Q: The target is a probable nicotinate-nucleotide adenylyltransferase from Cellvibrionaceae.

Target sequence: MRNKIGILGGTFDPIHHGHLRLALELKQSLGLAQMRLMPCHRPVHRGQPQVSSAQRAEMIRLAVMDCPELTLDERELRRDEPSYTFDTLRSLRAELGAEVSLIWAMGTDAFAALDSWNRWQELLDYTHLVVIERPGFSLPNAGPVAALLQHHRASATALDELPGGAIVLPSLRLLDISATGIRAQLAAGESAQFLLPESVRRYILAEGLYRQD

Starting minibinder: GKDEKEFKKLASEFLEKMAEIGEKDLSEEEREKKERKLEKKYRKPLRKAYKKLGKKHPKVKAYKHQEKAFRKTFGDNIVMSIIRFYRHILRQ

Structure prediction before any mutation:
């Protein structure tokens, strides 16, 4: 059996229980040997102060400190410029070798726009994709991404048999928690308790993050 | 089998080297040139290994009629198109 390694990319601004439960459900349901959280370099949020990449990484580190199933991969943050996912996938493949089953997790909203990504037709040469369906977001049924899905859709068994090239759609239970909702609540002076780990919540308060003047 | 191991070894070597090009501190044009050079190096050996595989491998034989159409969707990278098709039939 191939060693399976999952990657959940995102802004994590902040990391919350929605992210953490998704990552754990992926690790458990797909039998992943590793599940990595990979923060992106620097998102721009209209009308809000941007929390630094170092602070976002620290929040993830705090969130997973007591969770040995999840790890932080900071490779995109170590670059001076934002990363194309294609380049990140080649970096991961170079680290892991040709035989590891590499799995990139993404939502249906991101998947629907996949044909706008740099070298998007080559992504599956280096990775599998796991596409997480969300209520209110449907899979593409026409166009080039739909054609890609038709050619690459497979059962989870393909994740054991191949190092890359499959698109798998697992059935997962998602928590209805968003970073945008949390940021709005914090800006309004509302508590984010129970939406994210207590260690992260305390860090946010101590650092004065997401506060409105 | 032996023929499948040989094909897989070549495919794995090609993909590892393609990934290593991505790690180099090179311009996009320089990377693309190295990618094309690598493809040319592997074209004949991978084709030969795939042809041997196709004589006996049940799925490769069964899906041969789809190969030409499938590969046209992926352009001029013959090595990668063969690897993609092999993976495609294994997913079936």
């Amino acid at each position: 059996m191939r060693n399976k390694i999952g990657i959940l990319g995102g802004t994590f601004d902040p990391i919350h229980h929605g992210h953490l439960r998704l990552a754990l459900e992926l690790k458990q349901s797909l039998g992943l040997a590793q599940m990595r959280l990979m923060p992106c370099h620097r998102p721009v949020h209209r009308g809000q102060p941007q929390v630094s990449s170092a602070q976002r990484a620290e929040m993830i580190r705090l969130a997973v400190m007591d969770c040995p199933e999840l790890t932080l991969d900071e490779r995109e943050l170590r670059r001076d410029e934002p990363s194309y996912t294609f380049d990140t996938l080649r970096s991961l493949r170079a680290e892991l070798g040709a035989e590891v089953s590499l799995i990139w997790a993404m939502g249906t909203d991101a998947f629907a726009a996949l044909d706008s990504w740099n070298r998007w037709q080559e992504l599956l040469d280096y990775t599998h994709l796991v596409v997480i369906e969300r209520p209110g977001f449907s899979l593409p049924n026409a166009g080039p991404v739909a054609a890609l899905l038709q050619h690459h859709r497979a059962s989870a068994t393909a994740l054991d048999e191949l190092p890359g090239g499959a698109i798998v759609l697992p059935s997962l239970r998602l928590l209805d928690i968003s970073a945008t909702g949390i940021r709005a609540q914090l800006a309004a002076g509302e508590s984010a308790q129970f939406l994210l780990p207590e260690s992260v919540r305390r860090y946010i308060l101590a650092e004065g993050l997401y506060r409105q003047d | 089998g032996k023929d499948e191991k040989e094909f897989k070894k070549l495919a794995s070597e090609f993909l590892e080297k393609m990934a290593e090009i991505g790690e180099k501190d090179l311009s996009e044009e320089e990377r693309e040139k190295k990618e094309r050079k690598l493809e040319k190096k592997y074209r004949k050996p991978l084709r030969k290994a795939y042809k041997k595989l196709g004589k006996k491998h049940p799925k490769v034989k069964a899906y041969k009629h789809q190969e030409k159409a499938f590969r046209k969707t992926f352009g001029d990278n013959i090595v990668m198109s063969i690897i993609r098709f092999y993976r495609h039939i294994l997913r079936q």

A: All structures and binding outcomes here are computed predictions, not laboratory measurements.

Q: Does binding rise after the binder mutation E23K?

A: No, predicted binding falls. E23, on the binder's first helix, hydrogen-bonds to target S91 and rests against S91 and A94. Lysine keeps only the A94 contact. A salt bridge appears between binder R31 and target D87, but apparently does not make up for losing S91. The starting design remains the parent.

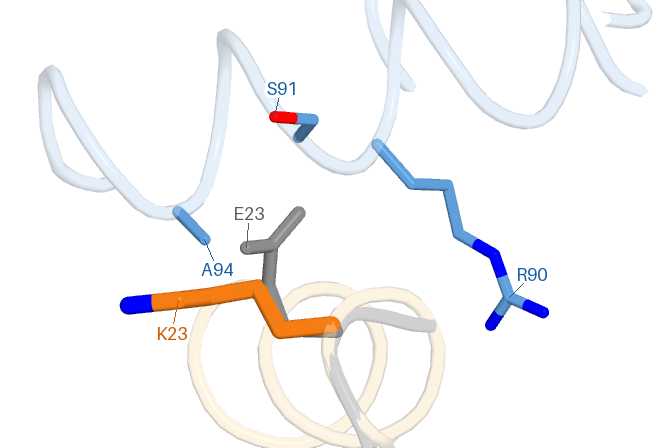
E23K beside target R90, S91 and A94, with the old side chain gray, the new one orange and target residues blue. Each close-up shows one of several predicted models, with close polar atoms joined by dashes; the text counts only contacts that most of the models share.

Q: Is E35S+F70I affinity-enhancing, affinity-reducing or neutral?

A: Strongly affinity-reducing, by prediction. Binder E35, on helix 2, forms salt bridges with target R90 and R119, whereas the short, neutral serine has no lasting contact. On helix 3, binder F70 only grazes target H151; isoleucine instead lies against target E161 and L162, with the binder docked differently. Losing the charge pairing probably hurts, but the two effects cannot be separated.

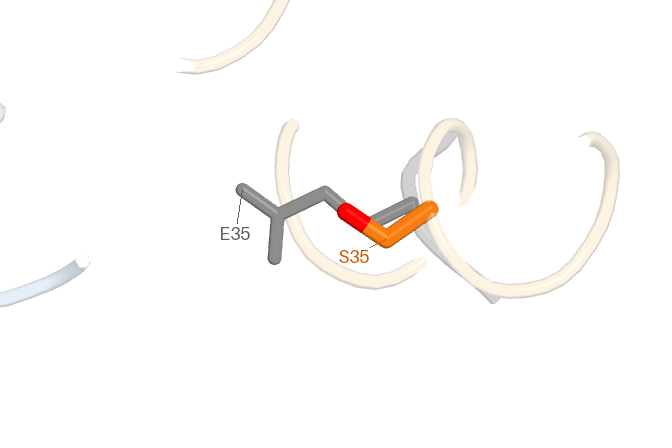
E35S, with the old binder superimposed on the new pose and no target residue near enough to draw.

Q: How does S12A stack up against the parent?

A: Roughly level in predicted binding, so the parent stays. Binder S12, on helix 1, hydrogen-bonds to target E99. Alanine lacks the hydroxyl and just brushes target A98 and E99, which suggests that this bond contributes little.

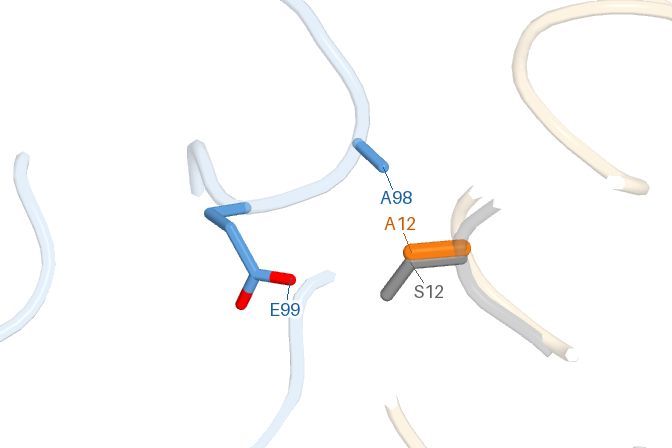
S12A beside target A98 and E99.

Q: Would M18Q+E28Q count as affinity-maturing?

A: No, it sharply erodes predicted affinity. In the parent, M18 on helix 1 lies against target Y126 and hydrogen-bonds through its backbone to target R90, while E28 on helix 2 has no stable contact. The mutant cannot be placed reliably, so its contacts are unknown. A polar amide may suit the tyrosine ring less well than methionine does, though E28Q could share the blame.

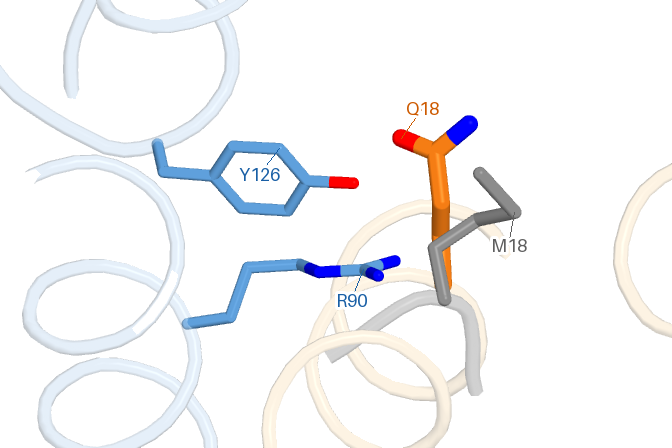
M18Q near target R90 and Y126, with the mutant superimposed on the parent's pose.

Q: What happens to predicted affinity with S12H+R91S?

A: It falls. Histidine at binder position 12 keeps the hydrogen bond to target E99 and leans on A98 and E99. The larger change is on helix 4, where binder R91 hydrogen-bonds to target H152 and the backbones of H151 and G165, and nestles among H152, A154, L162, G165 and A166. Serine only skims target A154, A158 and L162. Leaving that patch largely uncovered is the likely cost, although neither mutation is tested alone.

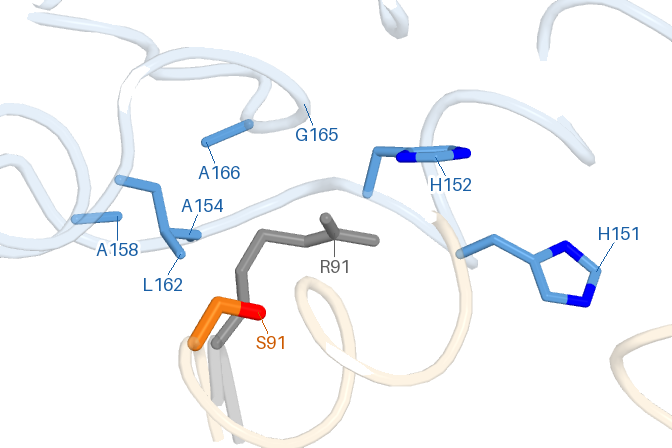
R91S among target residues including H151, H152, A154, L162 and G165.

Q: Does binding rise after M18R+E35Q?

A: No, predicted binding drops steeply, and no dependable docking emerges. Binder M18, the partner of target Y126, becomes a positive charge near target R90, while glutamine removes the negative charge that binder E35 offers target R90 and R119. Both plausibly clash with what this basic patch prefers.

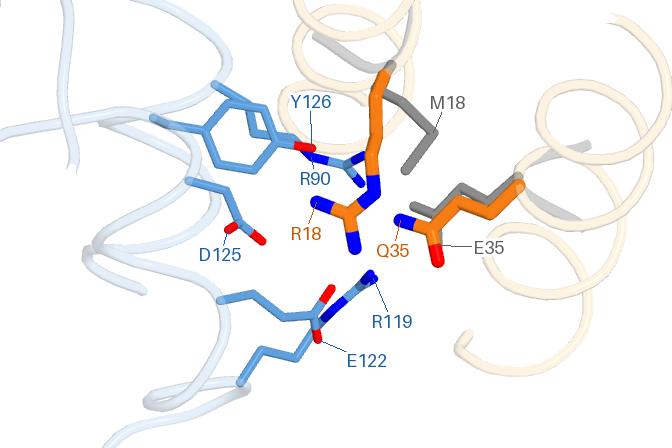
M18R+E35Q superimposed on the parent's pose, near target R90, R119, E122, D125 and Y126.

Q: How would you classify F70L?

A: As strongly affinity-reducing in the prediction. The light touch of binder F70 on target H151 gives way to leucine against target E161 and L162, in a different binding orientation. The mutant carrying isoleucine here also shifts, so the aromatic ring may help maintain the binder's shape or placement. Its faint direct contact does not explain so large a loss.

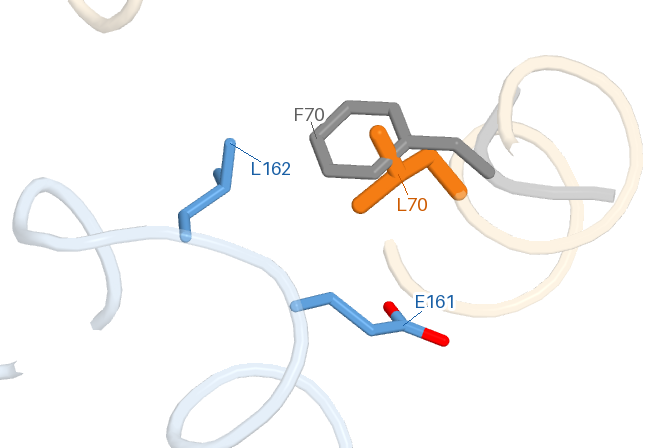
F70L beside target E161 and L162, with the old binder superimposed on the new pose.

Q: Where does A19S+R91M stand against the parent?

A: Far behind in predicted binding, with no trustworthy placement on the target. Binder A19, on helix 1, normally sits against target R93 and A94, and serine brings a hydroxyl to that close contact. Methionine cannot reproduce the side-chain hydrogen bonding of binder R91 around target H151, H152 and G165. Either mutation, or both, could be responsible.

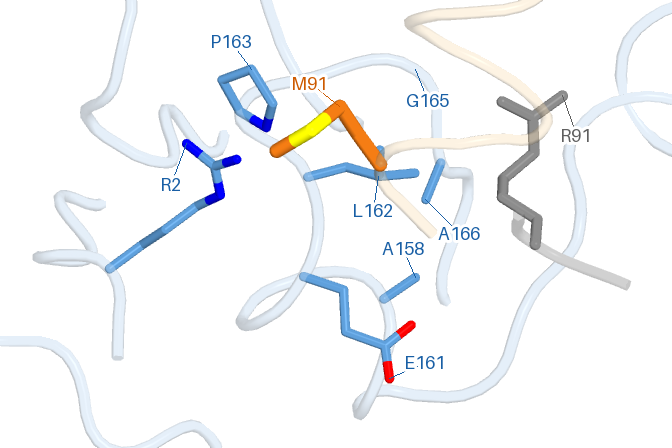
R91M superimposed on the parent's pose, near target residues including A158, L162, G165 and A166.

Q: Would R84S+R87L mature affinity?

A: No, modelled affinity erodes badly. Both binder arginines lie on helix 4 and converge on target D125: R84 forms a salt bridge with it, while R87 hydrogen-bonds to its backbone and also rests on target L162. Serine and leucine remove both charges, and the mutant's binding position is uncertain. The hold on D125 appears to matter, though this pair cannot show which arginine matters more.

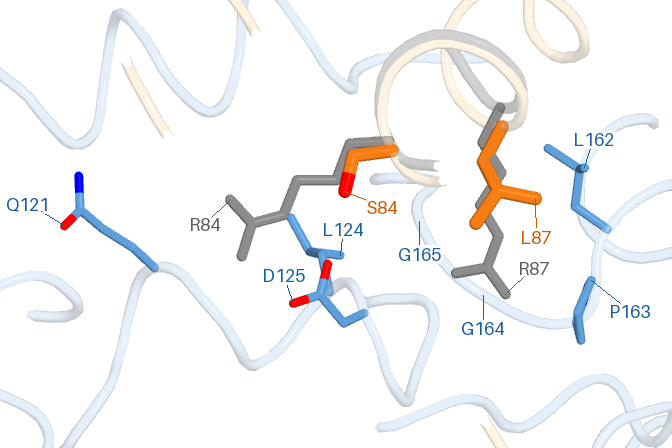
R84S+R87L superimposed on the parent's pose, near target residues including Q121, L124, D125 and L162.

Q: Describe the change in predicted affinity with R87T.

A: It falls sharply, again without a reliable bound arrangement. This isolates binder R87, since R84 remains. Threonine is probably too short to reach the target's D125 backbone while covering L162, and its branched shape is also less favorable in a helix.

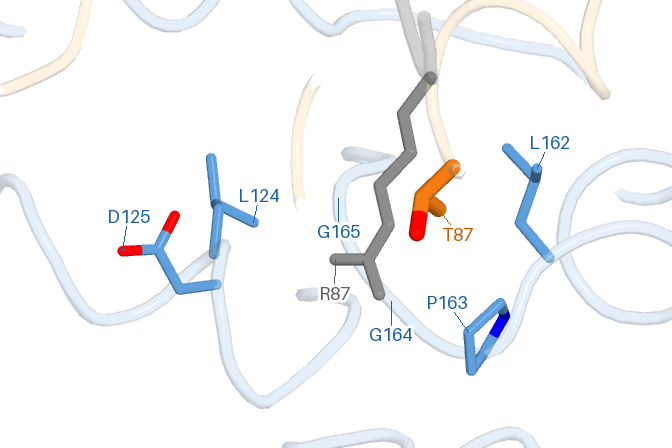
R87T with target L124, D125 and L162 through G165.

Q: Does binding rise after E16M?

A: Yes, predicted binding rises, and this mutant becomes the parent. Binder E16, on helix 1, touches target A98 and hydrogen-bonds to its backbone. Methionine gives up that bond but spreads across target R93, A94, G97 and A98. A flexible, nonpolar chain seems well suited to this surface, which is mostly small residues. The bond between binder S12 and target E99 also disappears, consistent with its being dispensable.

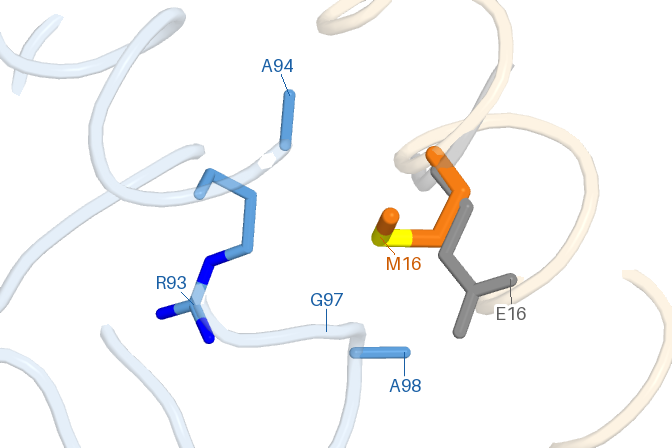
E16M beside target R93, A94, G97 and A98.

Q: Does M16F enhance affinity, reduce it or leave it unchanged?

A: It greatly reduces predicted affinity, so methionine stays. Phenylalanine keeps the contacts with target A94 and G97 but loses R93 and A98, and the return of binder S12's bond to target E99 does not rescue it. Being hydrophobic seems insufficient here: a rigid ring probably cannot follow the surface as methionine does.

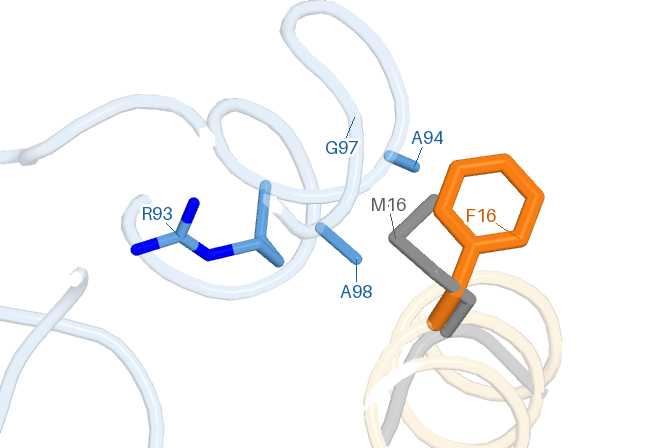
M16F beside target R93, A94, G97 and A98.

Q: How does F74Q+R91I compare with the parent?

A: It comes out ahead in predicted binding, and both mutations join E16M in the new parent. Binder F74, in a loop, leans on target H151, whereas glutamine has no persistent contact. Isoleucine at binder position 91 gives up arginine's hydrogen bonds but still sits against target H152 and A154. Meanwhile, binder R87 gains a hydrogen bond to the backbone of target L124, and binder H88 settles against target H151. Helix 4 may therefore seat better, although neither mutation can be credited alone. Arginine at 91 is evidently replaceable in this setting.

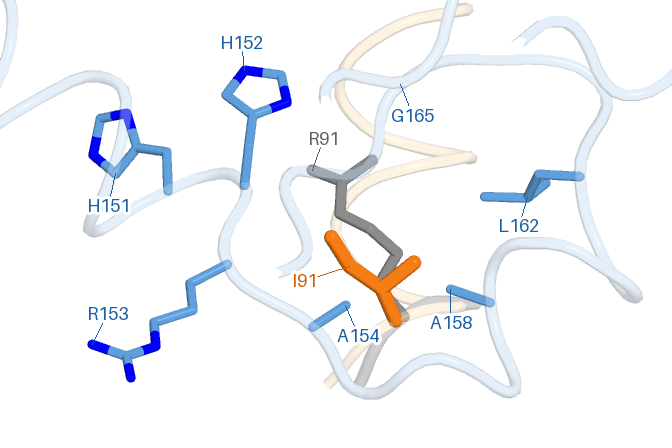
R91I among target residues including H151, H152, A154 and L162.

Q: Is M18E+M80V an affinity-maturing change?

A: No, it erodes predicted affinity and is not kept. Glutamate at binder position 18 retains the backbone bond to target R90 but trades packing against target Y126 for a hydrogen bond. On helix 4, binder M80 lies along target D125, which the shorter valine hardly reaches. Binder R84 gains a bond to the backbone of target Q121, while binder A19 loses touch with target A94. The new polar contacts seem not to repay the lost packing, with each mutation's share unresolved.

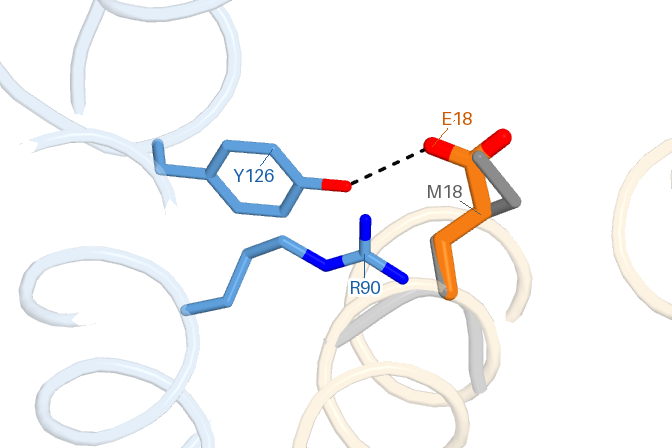
M18E beside target R90 and Y126.

Q: How does predicted affinity respond to F70E?

A: It falls, leaving the parent unchanged. In this parent, binder F70 rests against target H151, and glutamate makes only glancing contact with it. A carboxylate probably offers the histidine less packing surface than an aromatic ring does.

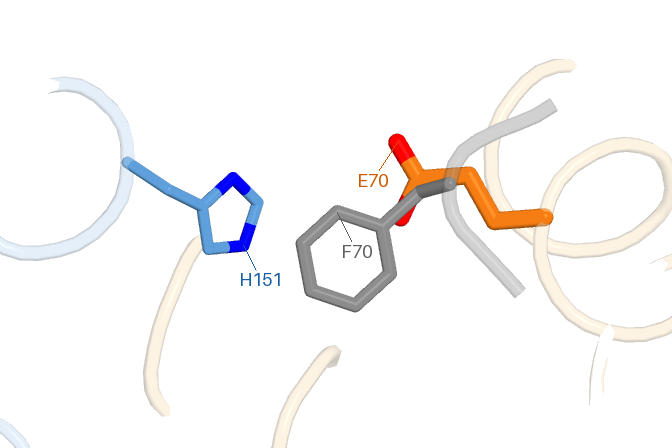
F70E beside target H151.

Q: Which design is best overall?

A: The one carrying E16M+F74Q+R91I. Its predicted binding is far better than the starting design's, and its interface is modelled with confidence.

Final minibinder: GKDEKEFKKLASEFLMKMAEIGEKDLSEEEREKKERKLEKKYRKPLRKAYKKLGKKHPKVKAYKHQEKAFRKTQGDNIVMSIIRFYRHILIQ

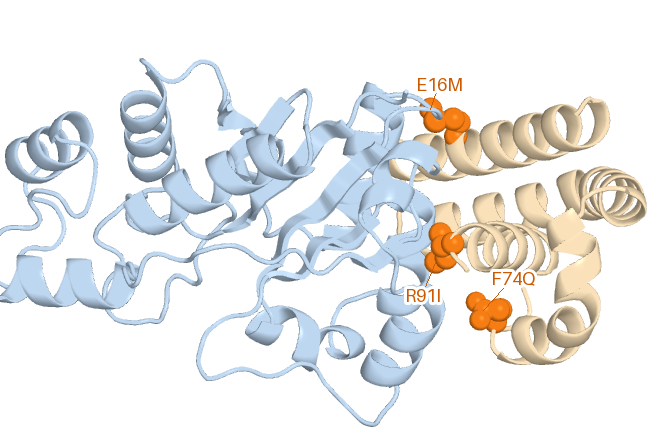
The final complex, with the target pale blue, the binder pale orange and side chains that differ from the start as orange spheres.

Q: What does this target want from a binder?

A: On binder helix 1, the predictions favor flexible, nonpolar methionines: M16 across target R93, G97 and A98, and M18 against target Y126. Small A19 fits beside target R90, R93 and A94, and E23 supplies a hydrogen bond to target S91.

They also favor complementary charges, with binder E35 facing target R90 and R119, and binder R84, alongside the long M80, facing target D125. Binder R87 reaches the target backbone at L124 and D125. Binder F70 and H88 bring rings to target H151, while nonpolar I91, introduced with Q74, covers target H152 and A154. Single mutations support the choices at binder positions 16, 23, 70 and 87; the rest depend on paired mutations or contacts alone.

In the binder, the predictions argue against phenylalanine at 16, lysine at 23, losing the ring at 70 and shortening R87. Less directly, they discourage polar residues at 18, removing the charge at 35 and shrinking 91 to serine. Overall, they favor well-fitted packing around the charged anchors over simply adding hydrogen bonds.